# An antibody against a Vibrio WGR domain

A phenylalanine on an exposed strand is the landmark of this site on a WGR domain-containing protein from Vibrio. Beside it, the strand offers its backbone for hydrogen bonding, and a nearby helix presents a mix of charged and hydrophobic side chains. The binder is an antibody Fv.

Target sequence: MPRSDLDGLDISTIKFKMYHCNDNGSNKLWGYTCLGADTLVVYGAKGQKLNFYRKTHQSELLARNYIDKKVKEKMKKQYQFTQINCFSKNELRFATP

Starting design: VH: QVQLVQSGAEVKKPGASVKVSCKAFGYTFFPELFHWVRQAPGQGLEWVGWIWLSDDFTNYAQKFQGRVTMTRDTSISTAYMELSRLRSDDTAVYYCAREDPWALGGMIWGQGTMVTVSS VL: DIQMTQSPSSVSASVGDRVTIACRASESVGNAVNWYQQRPGKAPQLLIYAASYLASGVPSRFSGSGSGTDFTLTINSLQPEDFATYYCQQESRRQSTFGGGTKLEIK

Predicted starting complex, target first:
């Protein structure tokens, strides 16, 4: 049975490390945090609800390696770290099972 | 707990190069960034650059472009900073520091390496 | 290149006082500002990250605020161990820059 993306989480307490990129007049956001073997990601356009997903890896090391690679890819695409944010449930759009 | 241990003090003559190491001890996690920061005697902190420990992706302060090279050896969790064409105003304590993305506010500093450049 | 202008460069205060230290960024840095304490002969230690979050183990008398270009560090009810030099640091835009420092001295 697939778990809910929010299973066992109080999303309002999760701090996301946020990156921002201006792509031809479109302000894109991408942010992450890691929680044990899980990577939590938010992304989307500034000013809109952000998409949220949770990916469970086989280990914390694998979660770290995954996100390390993603951050470097975003930085090469000119995303820049800007701030740390928390989000209310109403600010996020969750993937359907 | 993660601990950063740096190589020992160096005395160099102008024109030489120095290579400082910074080894991470503790859990076997890969830090995202190792920063290098220096502090001349009686002066403030000056950022030199950073390197991703997981590969050779680097960024240097403009002041050090062309004179600094940052490398790493992931098999021993060690970052290196090499500064060439030394001059007396490079005399400083050189610190490594890393940010742990999983422990927000987890910036950890090495003990510093004194590099003295004198004729 | 983002510049961080820190003020004052020094402040003289007594135990129990409230002290405020300011930093101004030349461009917006969001909340990507850290504050450090450095005691003589020691490496800097993180006090505040992301402008306002206390680092682990830091006493609640320390607080930070600000966003964009203007940031402050406040120390309520100074203790003897708080006499040190304080630095702000921005880490936005793939580079990092420190402020010039503020030396907090006993009056």
């Amino acid at each position: 049975m697939p778990r809910s993306d929010l299973d066992g989480l109080d999303i309002s307490t999760i701090k996301f490390k946020m990156y921002h990129c201006n792509d031809n007049g479109s302000n894109k956001l991408w942010g992450y945090t890691c929680l044990g073997a899980d990577t939590l990601v938010v992304y989307g356009a500034k000013g809109q609800k952000l998409n949220f997903y949770r990916k469970t890896h086989q280990s914390e090391l694998l979660a770290r390696n995954y996100i390390d690679k993603k951050v470097k890819e975003k930085m090469k695409k000119q995303y820049q770290f800007t701030q740390i944010n928390c989000f209310s449930k109403n600010e996020l759009r969750f993937a359907t099972p | 707990q993660v601990q950063l241990v740096q190589s020992g003090a160096e005395v160099k003559k102008p024109g030489a190069s120095v290579k400082v190491s910074c080894k991470a001890f503790g859990y076997t996690f890969f830090p995202e960034l190792f920063h290098w920061v220096r502090q001349a005697p009686g002066q403030g902190l000056e950022w030199v650059g950073w390197i991703w420990l997981s590969d050779d992706f680097t960024n240097y302060a403009q002041k050090f472009q062309g004179r600094v090279t940052m490398t790493r050896d992931t098999s021993i969790s060690t970052a290196y900073m090499e500064l060439s064409r030394l001059r007396s105003d490079d005399t400083a304590v050189y610190y490594c520091a890393r940010e742990d993305p999983w422990a927000l506010g987890g910036m950890i500093w090495g003990q510093g390496t004194m590099v003295t450049v004198s004729s | 290149d983002i510049q961080m202008t820190q003020s004052p460069s020094s402040v003289s205060a007594s135990v129990g006082d409230r002290v405020t230290i300011a930093c101004r960024a030349s461009e917006s840095v969001g909340n990507a500002v850290n504050w450090y304490q450095q005691r003589p002969g020691k490496a800097p230690q993180l006090l505040i990250y992301a402008a306002s979050y206390l680092a682990s183990g830091v006493p609640s008398r320390f607080s930070g605020s600000g966003s964009g270009t203007d940031f402050t560090l406040t120390i309520n009810s100074l203790q003897p161990e708080d006499f040190a030099t304080y630095y702000c640091q921005q880490e936005s835009r793939r580079q990092s820059t420190f402020g010039g420092g503020t030396k907090l001295e006993i009056k």

All structures and binding changes here are computed from predicted interfaces, not measured. Numbering runs sequentially along each chain; binder residues are marked heavy or light, and unmarked residues are the target's.

At the start, the light chain lies along the strand around that phenylalanine, Phe81, pairing backbone to backbone with Thr82. CDR-H1 and CDR-H2 face the helix, and CDR-H3 reaches toward Lys15 and Lys17.

## The strand and the neighbouring helix

The first round makes light Tyr53→Arg in CDR-L2, where the tyrosine rests against Lys15 and Ile84. The variant's predicted binding falls far short of the starting design's. No reliable pose emerges, so the reason is an inference: arginine gives up an aromatic surface and brings positive charge near a lysine. The tyrosine stays.

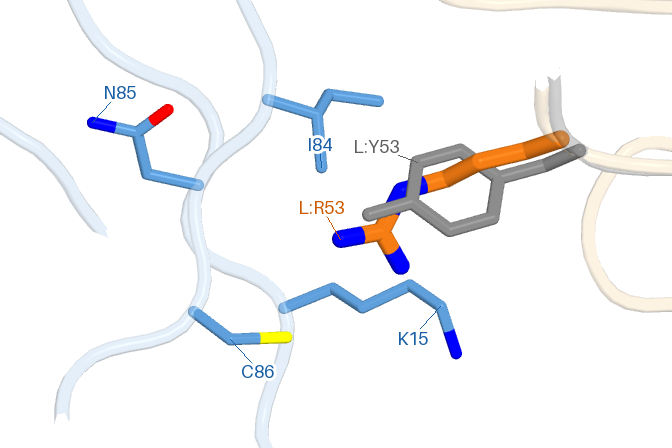
Light Tyr53→Arg laid onto the earlier pose near Lys15 and Ile84, with the old side chain gray, the new one orange and target residues blue. The close-ups each come from a single predicted structure, whose polar contacts are dashed; the discussion ignores those that don't recur across predictions.

Heavy Glu32→Trp, in CDR-H1, replaces a carboxylate lying close to the like-charged Asp68. The binder ends up with about the same predicted affinity. The indole contacts Ile67, Asp68 and Val71, and the contacts do not explain why trading repulsion for packing brings no gain. The mutation is not kept.

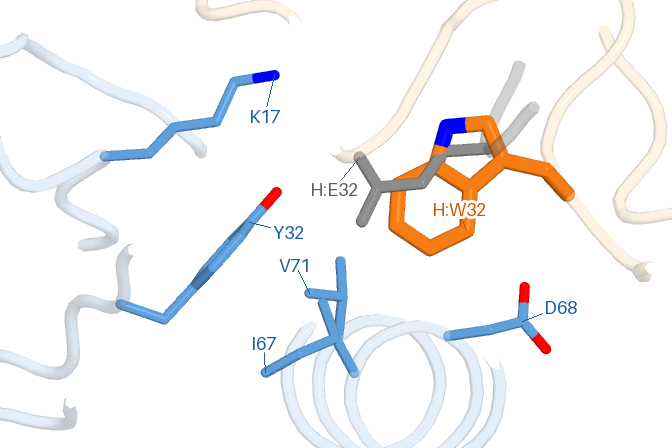
Heavy Glu32→Trp with target Ile67, Asp68 and Val71.

Light Gly30→Tyr adds a side chain in CDR-L1, where glycine only grazes Thr82 and Gln83. This form is predicted to perform better than the starting design and becomes the best design so far. The ring lies against Thr82, probably covering strand surface that glycine leaves open.

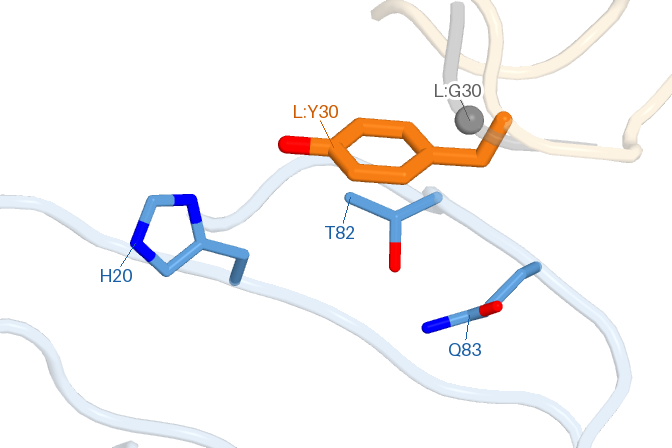
Light Gly30→Tyr with target His20, Thr82 and Gln83.

## CDR-H3 between helix and sheet

Heavy Trp102→Asn removes a large ring that leans on Glu60 and Arg64. The computed binding outlook is positive, and the mutation is carried forward. The asparagine hardly reaches Arg64, while light Tyr30 gains a hydrogen bond to His20. Local contacts do not account for the gain; perhaps a smaller residue lets the Fv settle more comfortably.

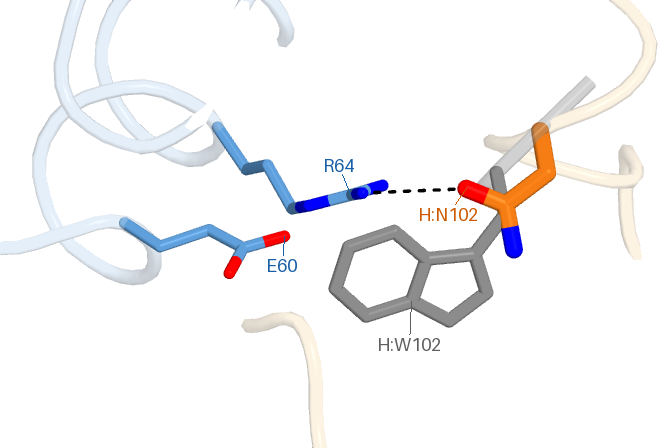
Heavy Trp102→Asn with target Glu60 and Arg64.

Next door, heavy Pro101→Leu replaces a proline that just brushes Arg64. In predicted binding, the variant underperforms the best design so far and is set aside. Yet the leucine backbone hydrogen-bonds to Lys17 and Tyr32, heavy Asp100 forms a salt bridge with Arg64, and heavy Asn102 meets Cys34 and Arg64. Heavy Leu104 does lose its contact with Ile84, and that hydrophobic loss may outweigh the additions.

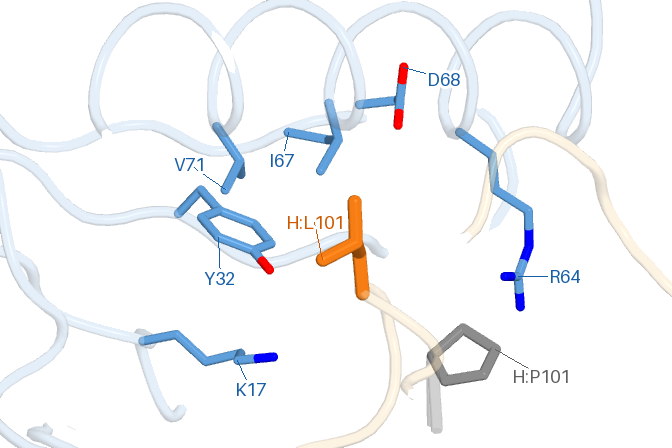
Heavy Pro101→Leu with target Lys17, Tyr32 and Arg64.

## The helix face and the light-chain loops

The next round combines heavy Phe57→Trp + heavy Pro101→Leu + light Asn31→Ser + light Ser92→Tyr. Beforehand, the CDR-H2 phenylalanine lies on Lys72 and Lys76, and the proline skims Arg64. The asparagine touches Gln83 and pairs with the Thr82 backbone, and the CDR-L3 serine hydrogen-bonds to the Phe81 backbone. The binder ends up binding better in the prediction, and all four mutations are kept.

Heavy Trp57 extends its reach to Met75, light Tyr92 covers Gln80 and Thr82, and light Ser31 preserves the backbone pairing. The CDR-H3 contacts of the previous round return, this time with heavy Leu104 still on Ile84, although light Tyr30 lets go of His20 and light Glu91 of Phe81. Broader packing may explain the gain, but no single mutation can take the credit.

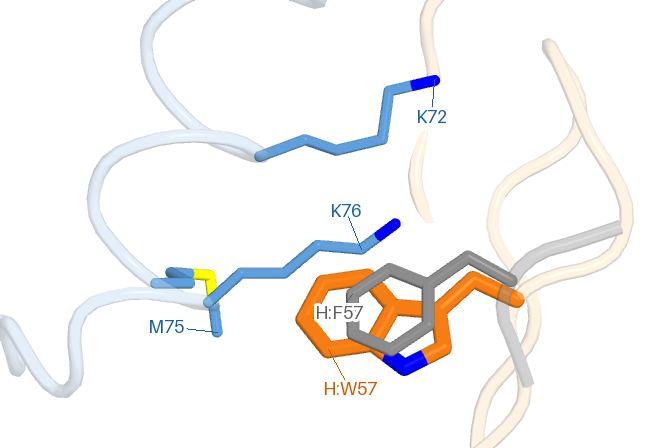
Heavy Phe57→Trp with target Lys72, Met75 and Lys76.

Heavy Phe29→Trp + heavy Trp57→Gln + light Tyr49→Met + light Arg93→Tyr also spans both chains. The phenylalanine sits on Arg64, the tryptophan on Lys72, Met75 and Lys76, and the framework tyrosine on Ile84, while the arginine hydrogen-bonds to Gln80. This form is predicted to perform far worse than the best design so far and is dropped. Each new side chain makes only glancing contact, and CDR-H3 rearranges around Lys17. Thinning several patches at once is the likely cost.

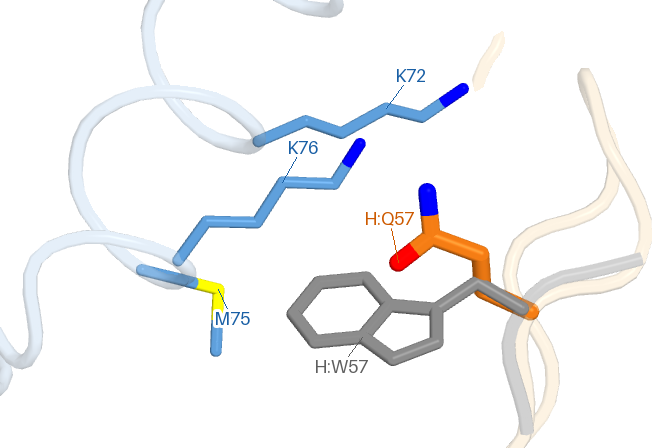
Heavy Trp57→Gln with target Lys72, Met75 and Lys76.

Heavy Pro31→Ala trims a CDR-H1 residue nestled against Arg64 and Asp68. The modelled binding outlook is neutral, so proline remains. Alanine keeps only the Asp68 contact, and light Arg93 loses its bond to Gln80, which suggests that neither lost interaction is essential.

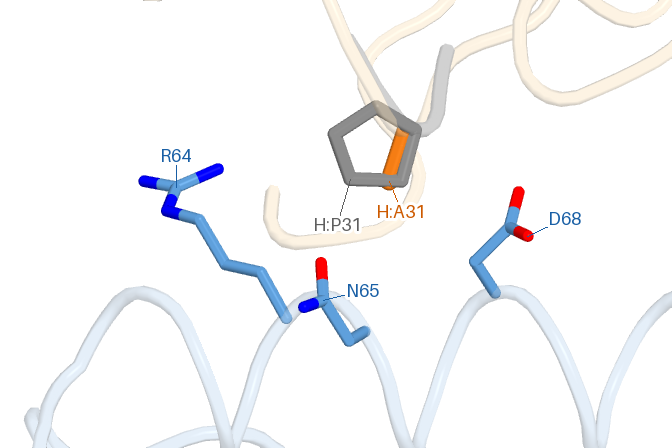
Heavy Pro31→Ala with target Arg64, Asn65 and Asp68.

Then comes heavy Trp52→Arg + light Tyr30→Gly + light Tyr92→Ser + light Arg94→Phe. The tryptophan covers Val71, Lys72 and Met75, both tyrosines lie on Thr82, light Tyr92 also touches Gln80, and the arginine hydrogen-bonds to the Met75 backbone. The variant's predicted binding trails the best design so far by a wide margin, and it is discarded. There is no dependable pose to inspect. Placing arginine on a hydrophobic patch beside Lys72 is plausibly harmful, but its effect cannot be separated from the light-chain changes.

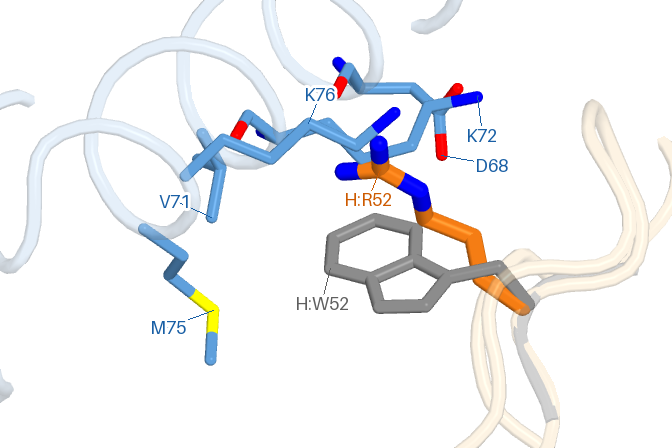
Heavy Trp52→Arg laid onto the earlier pose, with target Val71, Lys72 and Met75.

## The strand around Phe81

Light Tyr92→Ala takes away the ring lying across Gln80 and Thr82. The binder is expected to bind about as well as before, and tyrosine is retained. Alanine scarcely reaches Gln80 and Phe81, but its neighbours appear to compensate: light Tyr30 hydrogen-bonds to Gln80, light Arg93 leans on that residue, and light Glu91 returns to Phe81.

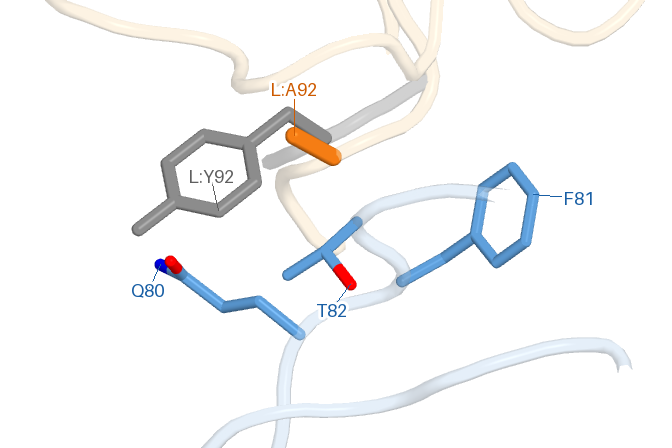
Light Tyr92→Ala with target Gln80, Phe81 and Thr82.

Light Ala32→Val enlarges a CDR-L1 residue that fits against Phe81 and Thr82 and pairs with the Thr82 backbone. This form performs worse than the best design so far in the prediction and is not adopted. Valine still touches both residues, but the backbone hydrogen bond is gone, as is the bond from light Arg93 to Gln80. The branched side chain probably props the loop away from the strand.

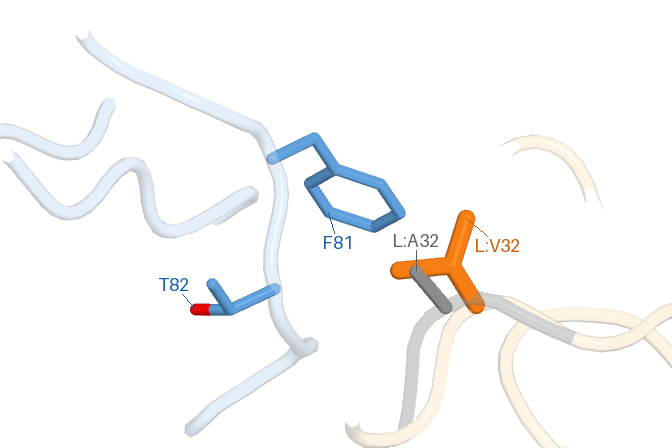
Light Ala32→Val with target Phe81 and Thr82.

## Around Arg64

Heavy Phe29→Val shrinks the CDR-H1 side chain resting on Arg64. The computed outlook for binding is neutral, and phenylalanine stays. Valine maintains the contact, so an aromatic ring seems unnecessary here; elsewhere, heavy Asp55 picks up a salt bridge with Lys76.

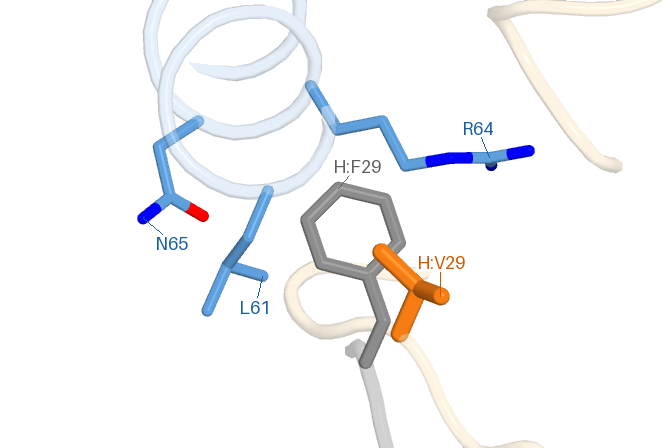
Heavy Phe29→Val with target Leu61, Arg64 and Asn65.

Heavy Phe29→Leu + heavy Pro31→Val + heavy Asp100→Thr + light Tyr30→Arg alters the phenylalanine on Arg64, the proline on Arg64 and Asp68, the aspartate salt-bridged to Arg64, and the tyrosine on Thr82. In modelled binding, the variant greatly underperforms the best design so far and is rejected.

The leucine still meets Arg64 and the arginine Thr82, but the valine holds only Asp68 and the threonine finds no lasting partner. Heavy Leu101 loses its backbone bonds to Lys17 and Tyr32, and heavy Asn102 leaves Cys34, although heavy Glu99 gains a salt bridge with Lys17. Losing the aspartate may unsettle CDR-H3, but that mutation is not tested alone.

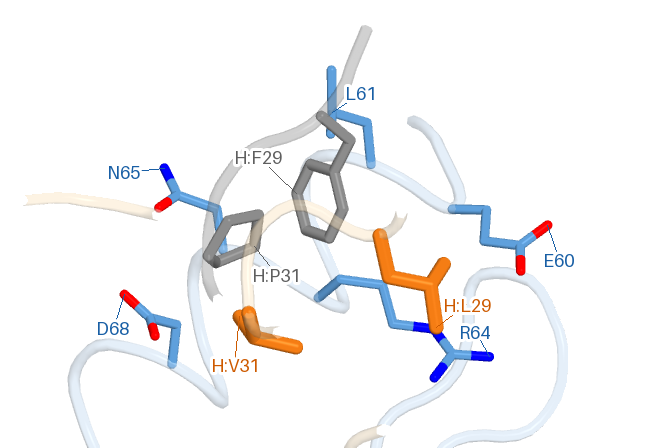
Heavy Pro31→Val + heavy Phe29→Leu with target Leu61, Arg64 and Asp68.

Heavy Phe29→Trp now comes by itself, again replacing the ring on Arg64. Predicted binding ends up about where it was, and the mutation is left out. Tryptophan gives up Arg64 and only grazes Leu61. The position seems tolerant, so the large loss in the earlier round containing this mutation more likely reflects its companions or their combination.

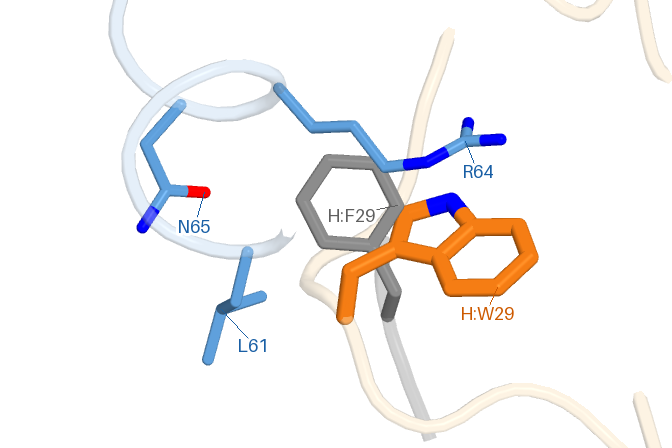
Heavy Phe29→Trp with target Leu61, Arg64 and Asn65.

## The strand from Phe81 to Ile84

Light Ala32→Gln puts a longer, polar side chain where alanine touches Phe81 and Thr82 and makes its backbone bond. This form is predicted to perform far worse than the best design so far, so alanine stays. Glutamine retains Phe81 but loses both the packing and the hydrogen bond with Thr82, and light Tyr92 comes off Thr82 too. As with valine, extra bulk appears to disrupt the close approach to the strand, and new contacts elsewhere do not make up for it.

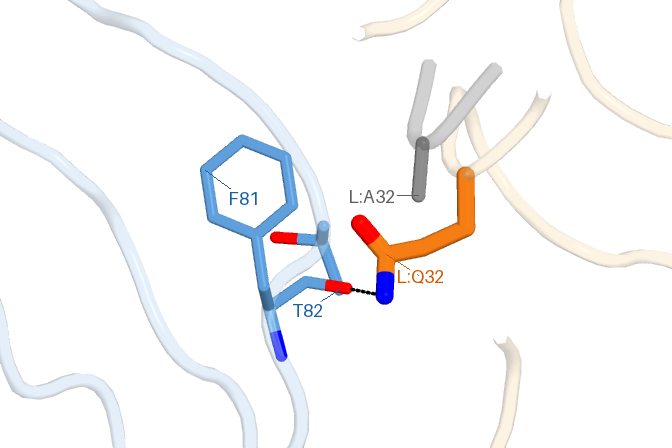
Light Ala32→Gln with target Phe81 and Thr82.

Light Tyr49→Thr shortens the framework residue lying against Ile84. The predicted effect on binding is neutral, and the mutation is not taken forward. Threonine makes no persistent contact, while heavy Leu101 gains Asp68 and heavy Leu104 loses Lys17. Light Ala50, light Tyr53 and heavy Leu104 presumably cover Ile84 well enough.

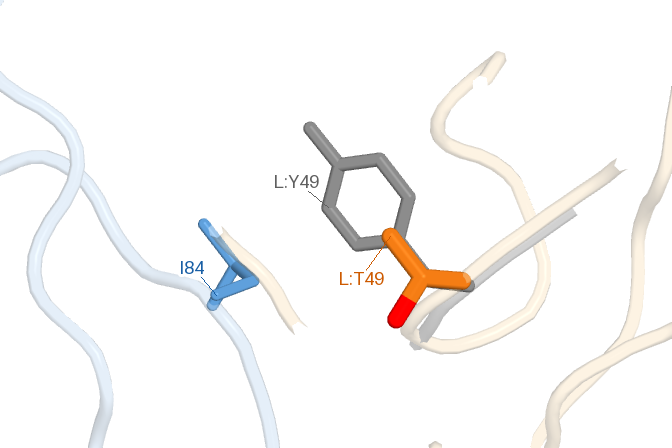
Light Tyr49→Thr with target Ile84.

Light Tyr30→His exchanges the ring on Thr82 for a smaller one. The variant's computed binding parallels that of the best design so far, which is left unchanged. Histidine also lies on Thr82, suggesting that either ring supplies the surface glycine lacks.

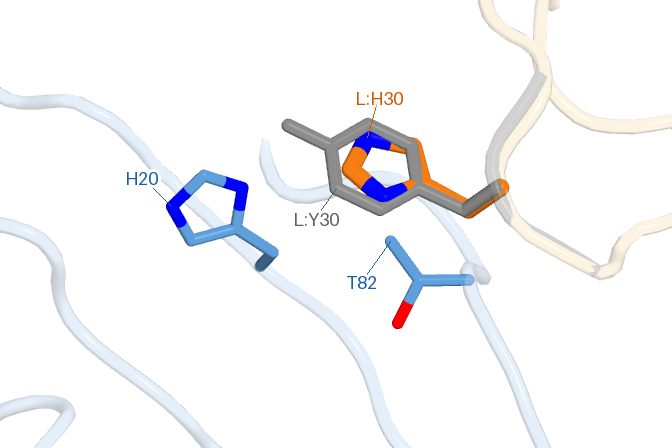
Light Tyr30→His with target His20 and Thr82.

## The whole interface

The overall best design comes from the sixth round and carries heavy Phe57→Trp + heavy Pro101→Leu + heavy Trp102→Asn + light Gly30→Tyr + light Asn31→Ser + light Ser92→Tyr. It is predicted to bind far better than the start, with a confidently modelled interface.

Final design: VH: QVQLVQSGAEVKKPGASVKVSCKAFGYTFFPELFHWVRQAPGQGLEWVGWIWLSDDWTNYAQKFQGRVTMTRDTSISTAYMELSRLRSDDTAVYYCAREDLNALGGMIWGQGTMVTVSS VL: DIQMTQSPSSVSASVGDRVTIACRASESVYSAVNWYQQRPGKAPQLLIYAASYLASGVPSRFSGSGSGTDFTLTINSLQPEDFATYYCQQEYRRQSTFGGGTKLEIK

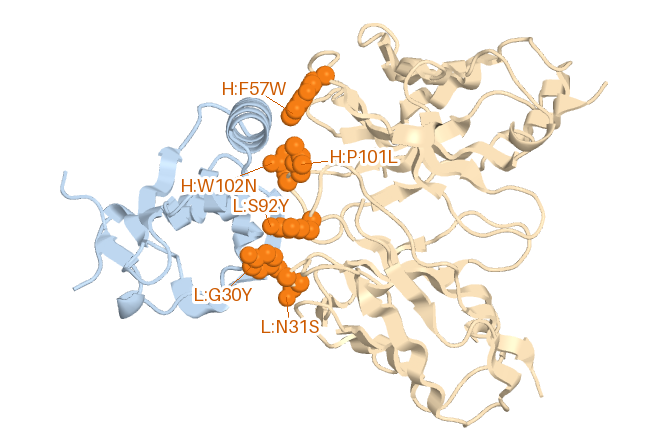
The final complex, with the target pale blue, the binder pale orange and side chains that differ from the start as orange spheres.

Along the strand, the predictions favor close backbone pairing of light residues 31 and 32 with Thr82. That calls for a small side chain at light 32, where alanine does better than valine or glutamine. They also favor a ring at light 30, either tyrosine or histidine, and tyrosine at light 53 against Lys15 and Ile84.

On the helix, the favored design lays heavy Trp52 and heavy Trp57 over Lys72 and Met75, with heavy Asp55 pairing with Lys72 and heavy Asp100 with Arg64. Support for these comes from contacts and combined mutations only. In CDR-H3, asparagine is preferred to tryptophan at heavy 102, whereas leucine at heavy 101 is favored only alongside its accompanying mutations.

Heavy 29, 31 and 32 and light 49 and 92 tolerate the single substitutions tried. The predictions argue against bulk at light 32, arginine at light 53, and stripping several aromatic or charged contacts at once.